# Nanobody mutations against a Streptomyces DUF1857 domain-containing protein

Target, a DUF1857 domain-containing protein from Streptomyces: MAIIISHSALINDSTTDDQDGISYDALWETLIRKAEYPVDYVAQISECRIVERYPDGFLREAVFFGKDIVRERVTPRRDQWRIDFEVMDDPRFTAVINELDQDPEGRFRYTVSVVLSERSAKRITEVEGLLAETDAGVLETARQTAETLRKVTLDTAAA

Starting nanobody, numbered sequentially along the chain: QVQLVESGGGLVQAGDSLRLSCAASGLTFSDYNMGWFRQAPGREREFVASIRRSGSTVYGTDSVKGRFAISRDNAKNTMYLQMNSLKPEDTAVYYCAATRGNFFLLDEAYWGQGTQVTVSS

Predicted complex (target, then binder):
């Protein structure tokens, strides 16, 4: 059984932010930098190093939750405005997906998708109420990341 | 060295209120998402409520929503659960939990020893 939890959050208000440095290219640069240097962006990650680079991406090792070394094969797909994180040999997750798109009104939108391992999916269905908590957690991650993308991208444009 | 200590449990009658506390030490409390779980005899542990480091709250089931209120005081390194209109079905051991991440992997959280809440009819 596979469980994928996805949530989106708006990055900008189209009336103010689009004109001052928010674009697909600018947001993509921020998202790539976040993937390569996550310590400055993701509170759960305390250390990160790039172990190996490939023509289509890289392998990173990050310390999550102050104690867990997590290896991720990171594959940016600029033609889709998407970054795939394949989580290697981890009993908790199999993948994380980051995506950028626009809503019908042209506002930029960030989407995070988390693919739970079968072990995690089983546990989340066995503990009453835990799915709702997990879902809310992914939503909070989406909102926090969207705000970070907005702030950092605007700050970079102003420099 | 991380320690979570629950208090405030006890024996009450249906309709009564109780306030549980979870005092935390050995961690930077403001960096943690905090939660309450409960386990009745012979049943699996269930999620009651959480409050994230952001202050956002989640309640596990409709039966506790509107009756229970979770809060945190970062200055005191303490999380609270206000339980109103208690019912016999709320009888359980209540556990405090802390994580920097998500609660769906329960073995990655820090846990307290639990406090008993018993609601008689």
């Amino acid at each position: 059984m596979a469980i994928i939890i996805s949530h989106s959050a708006l990055i900008n208000d189209s009336t103010t932010d689009d004109q001052d440095g928010i674009s697909y290219d600018a947001l993509w640069e921020t998202l790539i930098r976040k993937a390569e240097y996550p310590v400055d962006y993701v509170a759960q990650i305390s250390e990160c190093r790039i172990v190996e680079r490939y023509p289509d991406g890289f392998l990173r090792e990050a310390v999550f939750f102050g104690k867990d070394i997590v290896r991720e094969r990171v594959t940016p797909r600029r033609d889709q405005w998407r970054i795939d994180f394949e989580v290697m040999d981890d009993p908790r997750f199999t993948a994380v997906i980051n995506e950028l798109d626009q809503d019908p009104e042209g506002r930029f939108r960030y989407t995070v998708s988390v693919v739970l391992s079968e072990r995690s999916a089983k546990r989340i269905t066995e503990v009453e109420g835990l799915l709702a908590e997990t879902d809310a957690g992914v939503l909070e991650t989406a909102r926090q990341t969207a705000e970070t993308l907005r702030k950092v991208t605007l700050d970079t444009a102003a420099a | 060295q991380v320690q979570l200590v629950e208090s405030g449990g006890g024996l009450v009658q249906a309709g009564d209120s109780l306030r549980l506390s979870c005092a935390a030490s050995g961690l930077t409390f403001s960096d943690y998402n905090m939660g309450w779980f409960r386990q009745a005899p012979g049943r699996e542990r269930e999620f009651v409520a959480s409050i994230r480091r952001s202050g956002s709250t989640v309640y596990g089931t409709d039966s506790v929503k509107g009756r229970f209120a979770i809060s945190r005081d970062n200055a005191k390194n303490t999380m609270y659960l206000q339980m109103n209109s208690l019912k016999p079905e709320d009888t359980a051991v209540y556990y405090c939990a802390a994580t920097r991440g998500n609660f769906f992997l329960l073995d990655e959280a820090y846990w307290g020893q639990g406090t008993q809440v018993t609601v008689s009819s």

All structures and binding effects described here were computed, not measured, and may be mistaken.

## 1. Mutant R52E

R52E, in CDR2, sharply decreased predicted affinity. The original arginine formed salt bridges with target E133 and E140 and a hydrogen bond to the E133 backbone. The mutant could not be placed reliably on the target, plausibly because a negative charge now faced two acidic side chains.

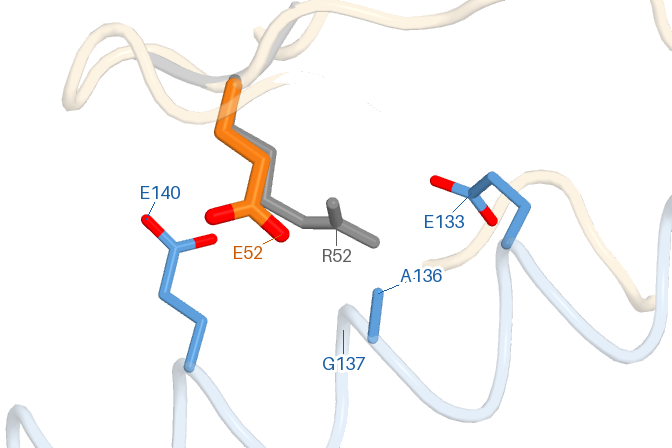
R52E laid onto the parent's pose near target E133 and E140, with the old side chain gray, the new one orange and target residues blue. Throughout, dashed lines are the polar contacts of just the one model drawn; the text goes by what most predictions agree on, which may be fewer bonds.

## 2. Mutant R52N

With R52N, predicted affinity again decreased steeply, and no dependable binding geometry emerged. Asparagine is neutral and too short to reproduce arginine's reach toward target E133 and E140. Losing the salt bridges therefore seemed costly even without added repulsion.

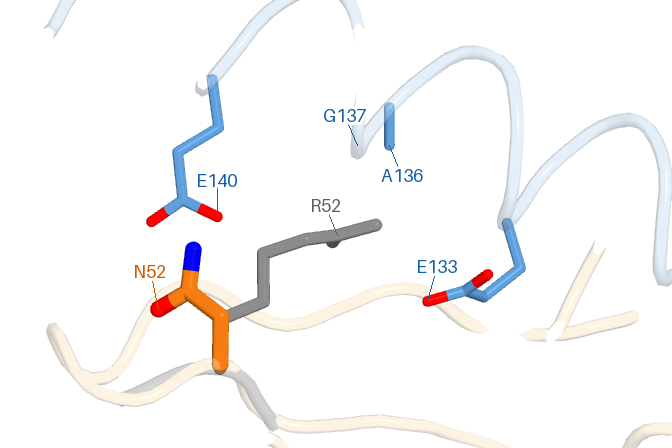
R52N laid onto the parent's pose beside target E133, A136, G137 and E140.

## 3. Mutant S50A

The CDR2 mutation S50A decreased predicted affinity. The serine had only grazed target E133, yet removing its hydroxyl left the modelled complex uncertain. So slight a contact did not explain the loss.

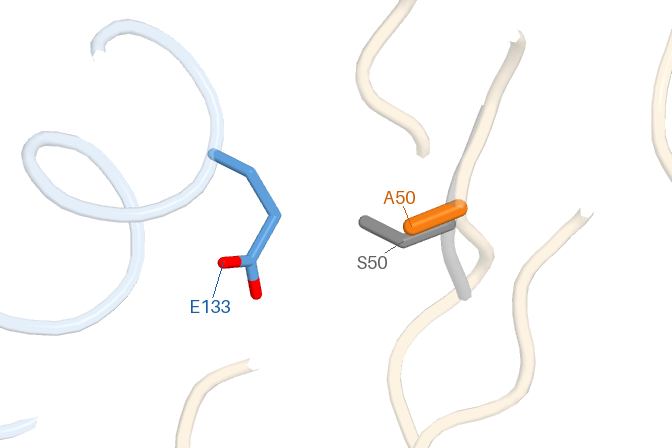
S50A shown with target E133.

## 4. Mutant N102M

N102M, in CDR3, increased predicted affinity. Asparagine had made marginal contact with target G137, whereas methionine lay against G137, V138 and T141. Its flexible, nonpolar side chain probably suited this largely nonpolar stretch of helix. Neighbouring binder F103 also moved from target E133 to F93, T134 and V138, while binder F104 left F93 and S120. This mutant became the parent.

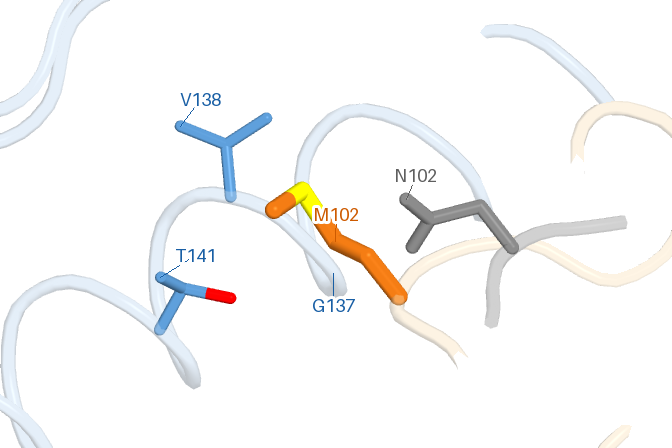
N102M beside target G137, V138 and T141.

## 5. Mutant R52L/R53Y

Combining R52L and R53Y in CDR2 decreased predicted affinity. Leucine still touched target E140 but could form neither of arginine's salt bridges. Tyrosine gained a hydrogen bond and packing with target Q144, where R53 had made no lasting contact, while binder M102 lost target V138 and T141. The missing charge at position 52 was a likely cause, although the pair did not isolate it.

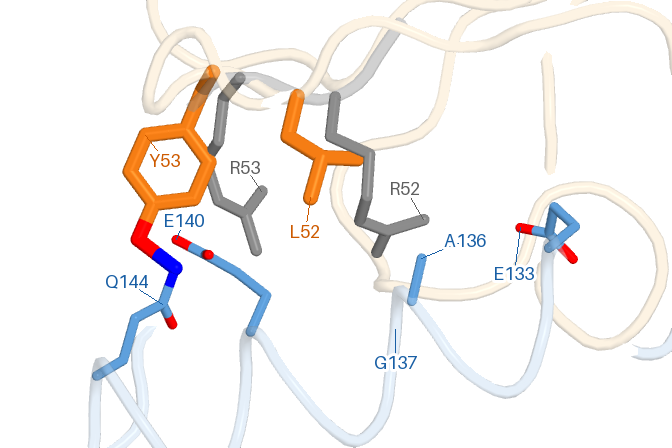
R52L and R53Y with target E133, E140 and Q144.

## 6. Mutant S56T/E108D

Predicted affinity increased when S56T in CDR2 was paired with E108D in CDR3. Neither serine nor threonine at position 56 engaged the target consistently. The shorter aspartate, like the glutamate before it, formed a salt bridge with target K67 while lying near the like-charged D68. Binder framework residue E46 gained contact with target E128, but the contacts offered no clear explanation, and neither mutation could be credited alone. Both were carried into the new parent.

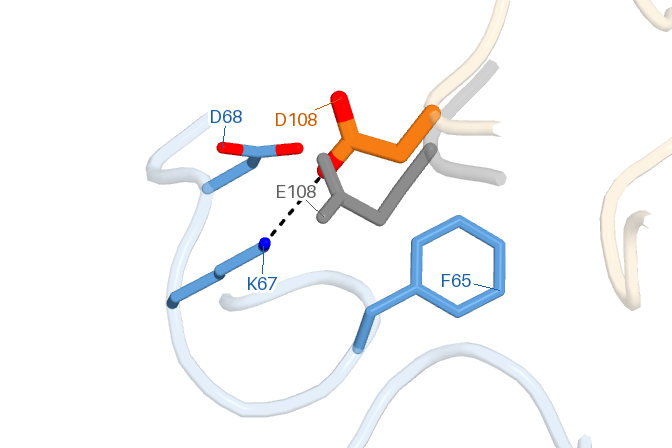
E108D near target F65, K67 and D68.

## 7. Mutant D108Y

D108Y, in CDR3, decreased predicted affinity. Tyrosine gave up the salt bridge to target K67 and found no stable partner. The nanobody also shifted on the target, and binder D107 lost its salt bridge to target R92. An acid at position 108 was apparently worth keeping despite the nearby target D68.

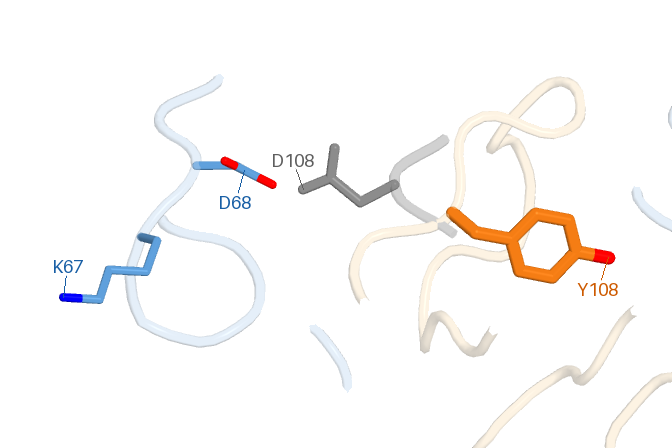
D108Y beside target K67 and D68.

## 8. Mutant F103L/L105F

The CDR3 pair F103L and L105F brought a decrease in predicted affinity. Leucine at 103 retained target F93 and T134 but no longer reached G137 or V138. Phenylalanine at 105 met target S120 and I124, whereas the original leucine had met V127 and L130. Exchanging the two side chains may have worsened the loop's fit, but their separate effects remained unknown.

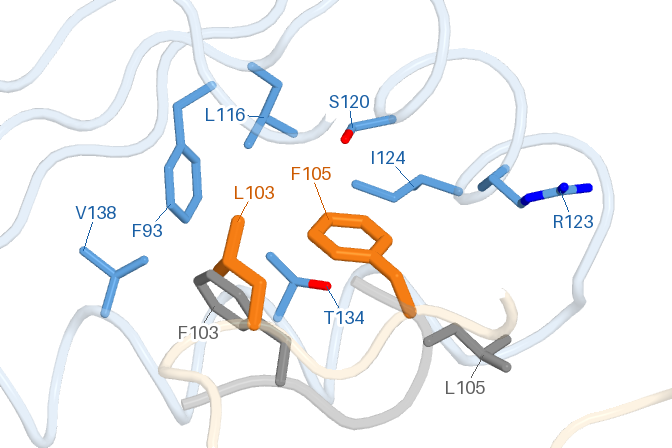
F103L and L105F among target F93, S120, I124, T134 and V138.

## 9. Mutant V58L

A large decrease in predicted affinity followed V58L in CDR2. Valine had rested against target A132 and A136, whose small side chains allow a close approach to the helix. Leucine lost both and touched target E133 instead. This suggested a tight fit that did not accommodate even one additional carbon.

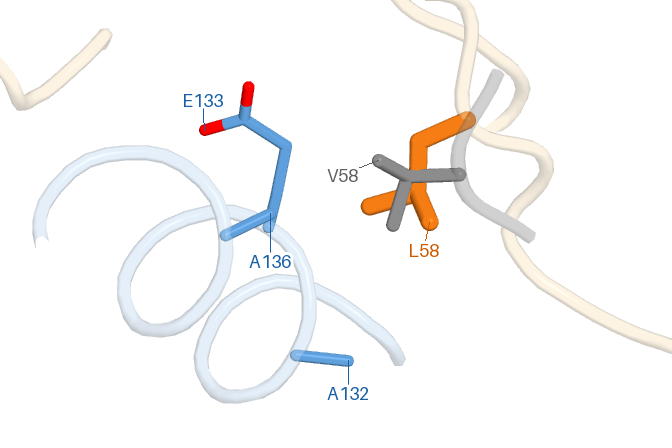
V58L with target A132, E133 and A136.

## 10. Mutant F103V

F103V, in CDR3, left predicted affinity essentially unchanged, so the parent was retained. Valine kept target F93 and T134 while losing G137 and V138. Binder framework residue F37 took over target V127 and L130 from binder L105, and binder F104 gained a backbone hydrogen bond to target E133. These adjustments may have offset the smaller side chain; an aromatic ring did not seem essential here.

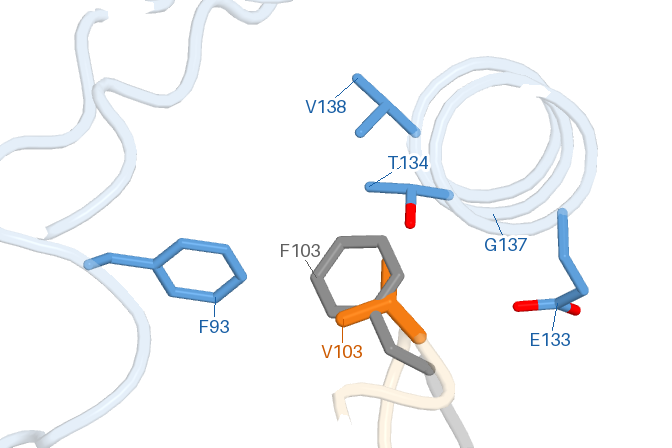
F103V near target F93, T134, G137 and V138.

## 11. Mutant G101S/F103W

Together, G101S and F103W in CDR3 made little difference to predicted affinity, and neither was kept. Glycine had brushed target F65, while serine made no persistent contact. Of phenylalanine's partners, tryptophan held only target V138, and binder F37 again picked up target V127 and L130. Extra bulk at 103 offered no evident advantage in this combination.

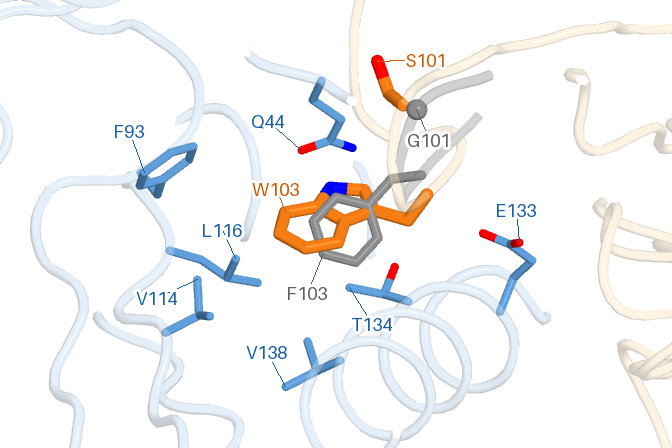
F103W and G101S with target Q44, F93, T134 and V138.

## 12. Mutant R53L

Predicted affinity held steady with R53L in CDR2, and the parent stayed in place. Arginine had only skimmed target Q44, and leucine had no regular partner. Unlike its neighbour R52, this binder arginine appeared peripheral, with a dispensable charge.

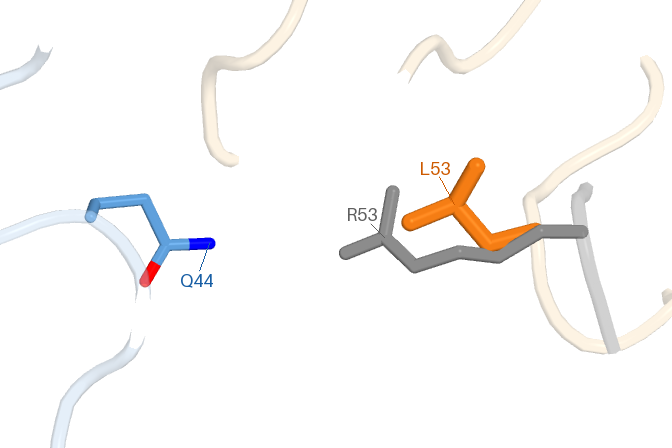
R53L shown with target Q44.

## 13. Mutant S54K

The CDR2 mutation S54K had no appreciable effect on predicted affinity and was not retained. Serine had donated a hydrogen bond to target E140, whereas lysine made only glancing contact with E140 and Q144. Placing a positive charge near an acid did not produce a salt bridge, although general attraction may have compensated for the lost bond.

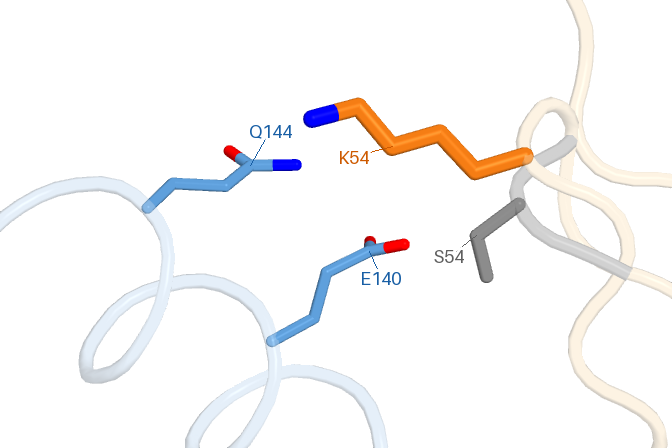
S54K beside target E140 and Q144.

## 14. Mutant A109D

A109D, in CDR3, increased predicted affinity. Alanine had not engaged the target, but aspartate formed a salt bridge with target R92, a likely source of the gain. The hydrophobic contacts also rearranged: binder F37 gained target V127 and L130 as binder L105 released them, binder F47 gained L130, and binder F103 left target V138. This mutant became the parent.

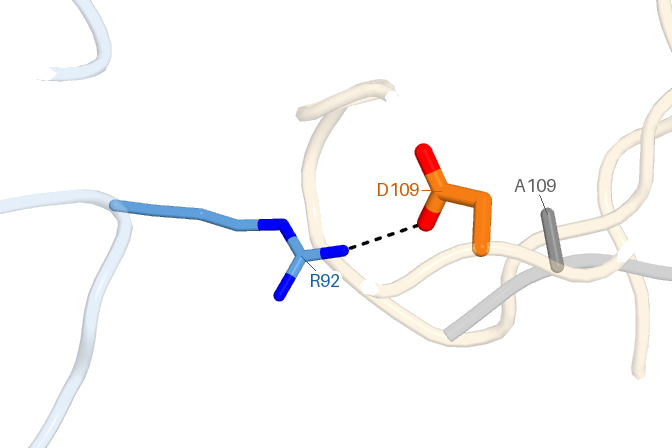
A109D with target R92.

## 15. Mutant F104N

Predicted affinity decreased with F104N in CDR3. Phenylalanine had lain against target E133 and hydrogen-bonded to it through the backbone. Asparagine instead hydrogen-bonded to target S120 and touched R92, F93 and T134, while binder F103 switched from target R92 to E133. The new polar bonds apparently did not repay the loss of the ring and the rearrangement of the loop.

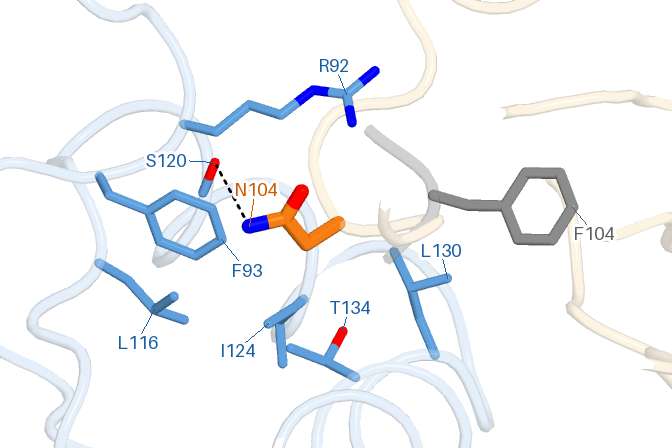
F104N among target R92, F93, S120 and T134.

## 16. Mutant R52Q

R52Q, in CDR2, decreased predicted affinity. Although long and polar, glutamine lacked the charge for salt bridges to target E133 and E140 and only just reached the latter. Binder T99 and F103 also lost their hydrogen bonds to target R92. As with the earlier substitutions here, the result suggested that arginine anchored the interface.

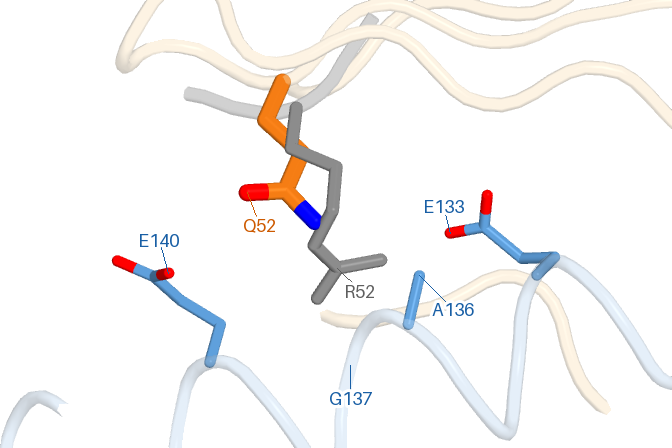
R52Q near target E133, A136, G137 and E140.

## 17. Mutant R100D

After R100D in CDR3, predicted affinity was about the same, and the parent was kept. Both side chains contacted target F65, and aspartate turned an unfavourable charge pairing with target K67 into a salt bridge. The contacts did not explain why this brought no gain, though salt bridges exposed to water often contribute little.

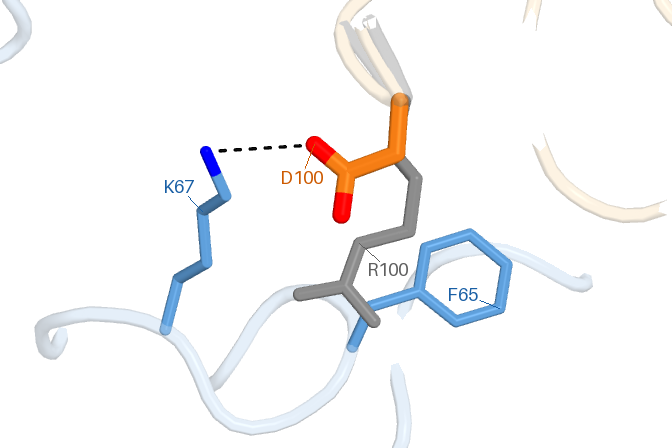
R100D beside target F65 and K67.

## 18. Mutant R52L/F103L

R52L in CDR2, combined with F103L in CDR3, greatly decreased predicted affinity. Leucine at 52 replaced the salt bridges to target E133 and E140 with faint contacts. Leucine at 103 preserved the backbone hydrogen bond to target R92 and gained L130, but lost packing against R92, F93 and L116. Binder F104 also lost its hydrogen bond to target E133. The earlier single mutants pointed toward position 52, but a contribution from F103L could not be excluded.

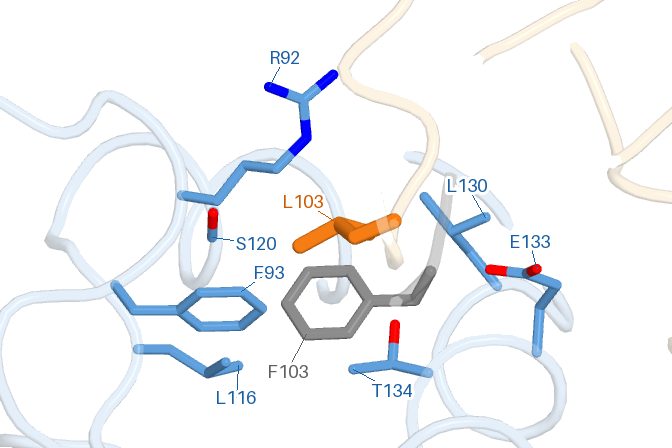
F103L among target R92, F93, L116, L130 and T134.

## The final design and the target's preferences

The best design carried S56T, N102M, E108D and A109D. Its predicted affinity was far higher than that of the starting nanobody, and its interface was modelled with confidence.

Final sequence: QVQLVESGGGLVQAGDSLRLSCAASGLTFSDYNMGWFRQAPGREREFVASIRRSGTTVYGTDSVKGRFAISRDNAKNTMYLQMNSLKPEDTAVYYCAATRGMFFLLDDDYWGQGTQVTVSS

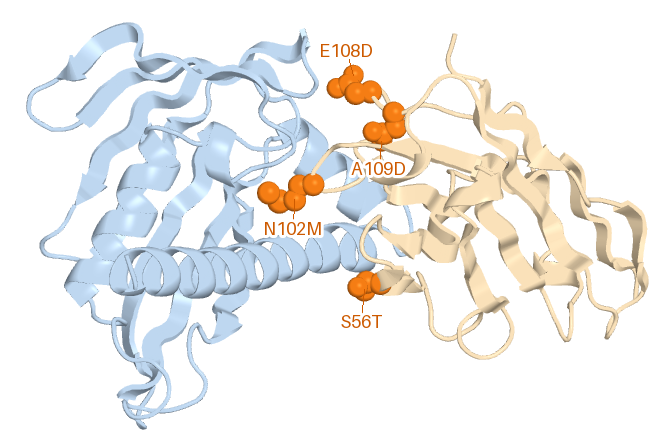
The final complex, with the target pale blue, the binder pale orange and side chains that differ from the start as orange spheres.

The predictions favored a binder that matched two oppositely charged regions of the target. Acidic target E133 and E140 called for arginine at binder position 52, with S54 adding a replaceable hydrogen bond. The target's basic residues suited an acidic CDR3 segment: in the final model, binder D107, D108 and D109 paired with target R123, R119 and R92, respectively. The partners of D107 and D108 varied between models, so the acidic character was more certain than those particular pairings.

Nonpolar contacts completed the interface. The predictions favored methionine at binder 102 against target F93, V114, G137, V138 and T141, a compact valine at 58 against target A132 and A136, and phenylalanine over asparagine at 104. Binder framework residues F37 and F47, never mutated, covered the target's V127 to L130 loop, with a backbone hydrogen bond from F47 to target E128. Position 103 tolerated valine, and the changes tested singly at 53, 54 and 100 were neutral.

The predictions argued against replacing binder R52, enlarging V58 to leucine, removing the S50 hydroxyl, making position 104 small and polar, or exchanging the acid at 108 for tyrosine.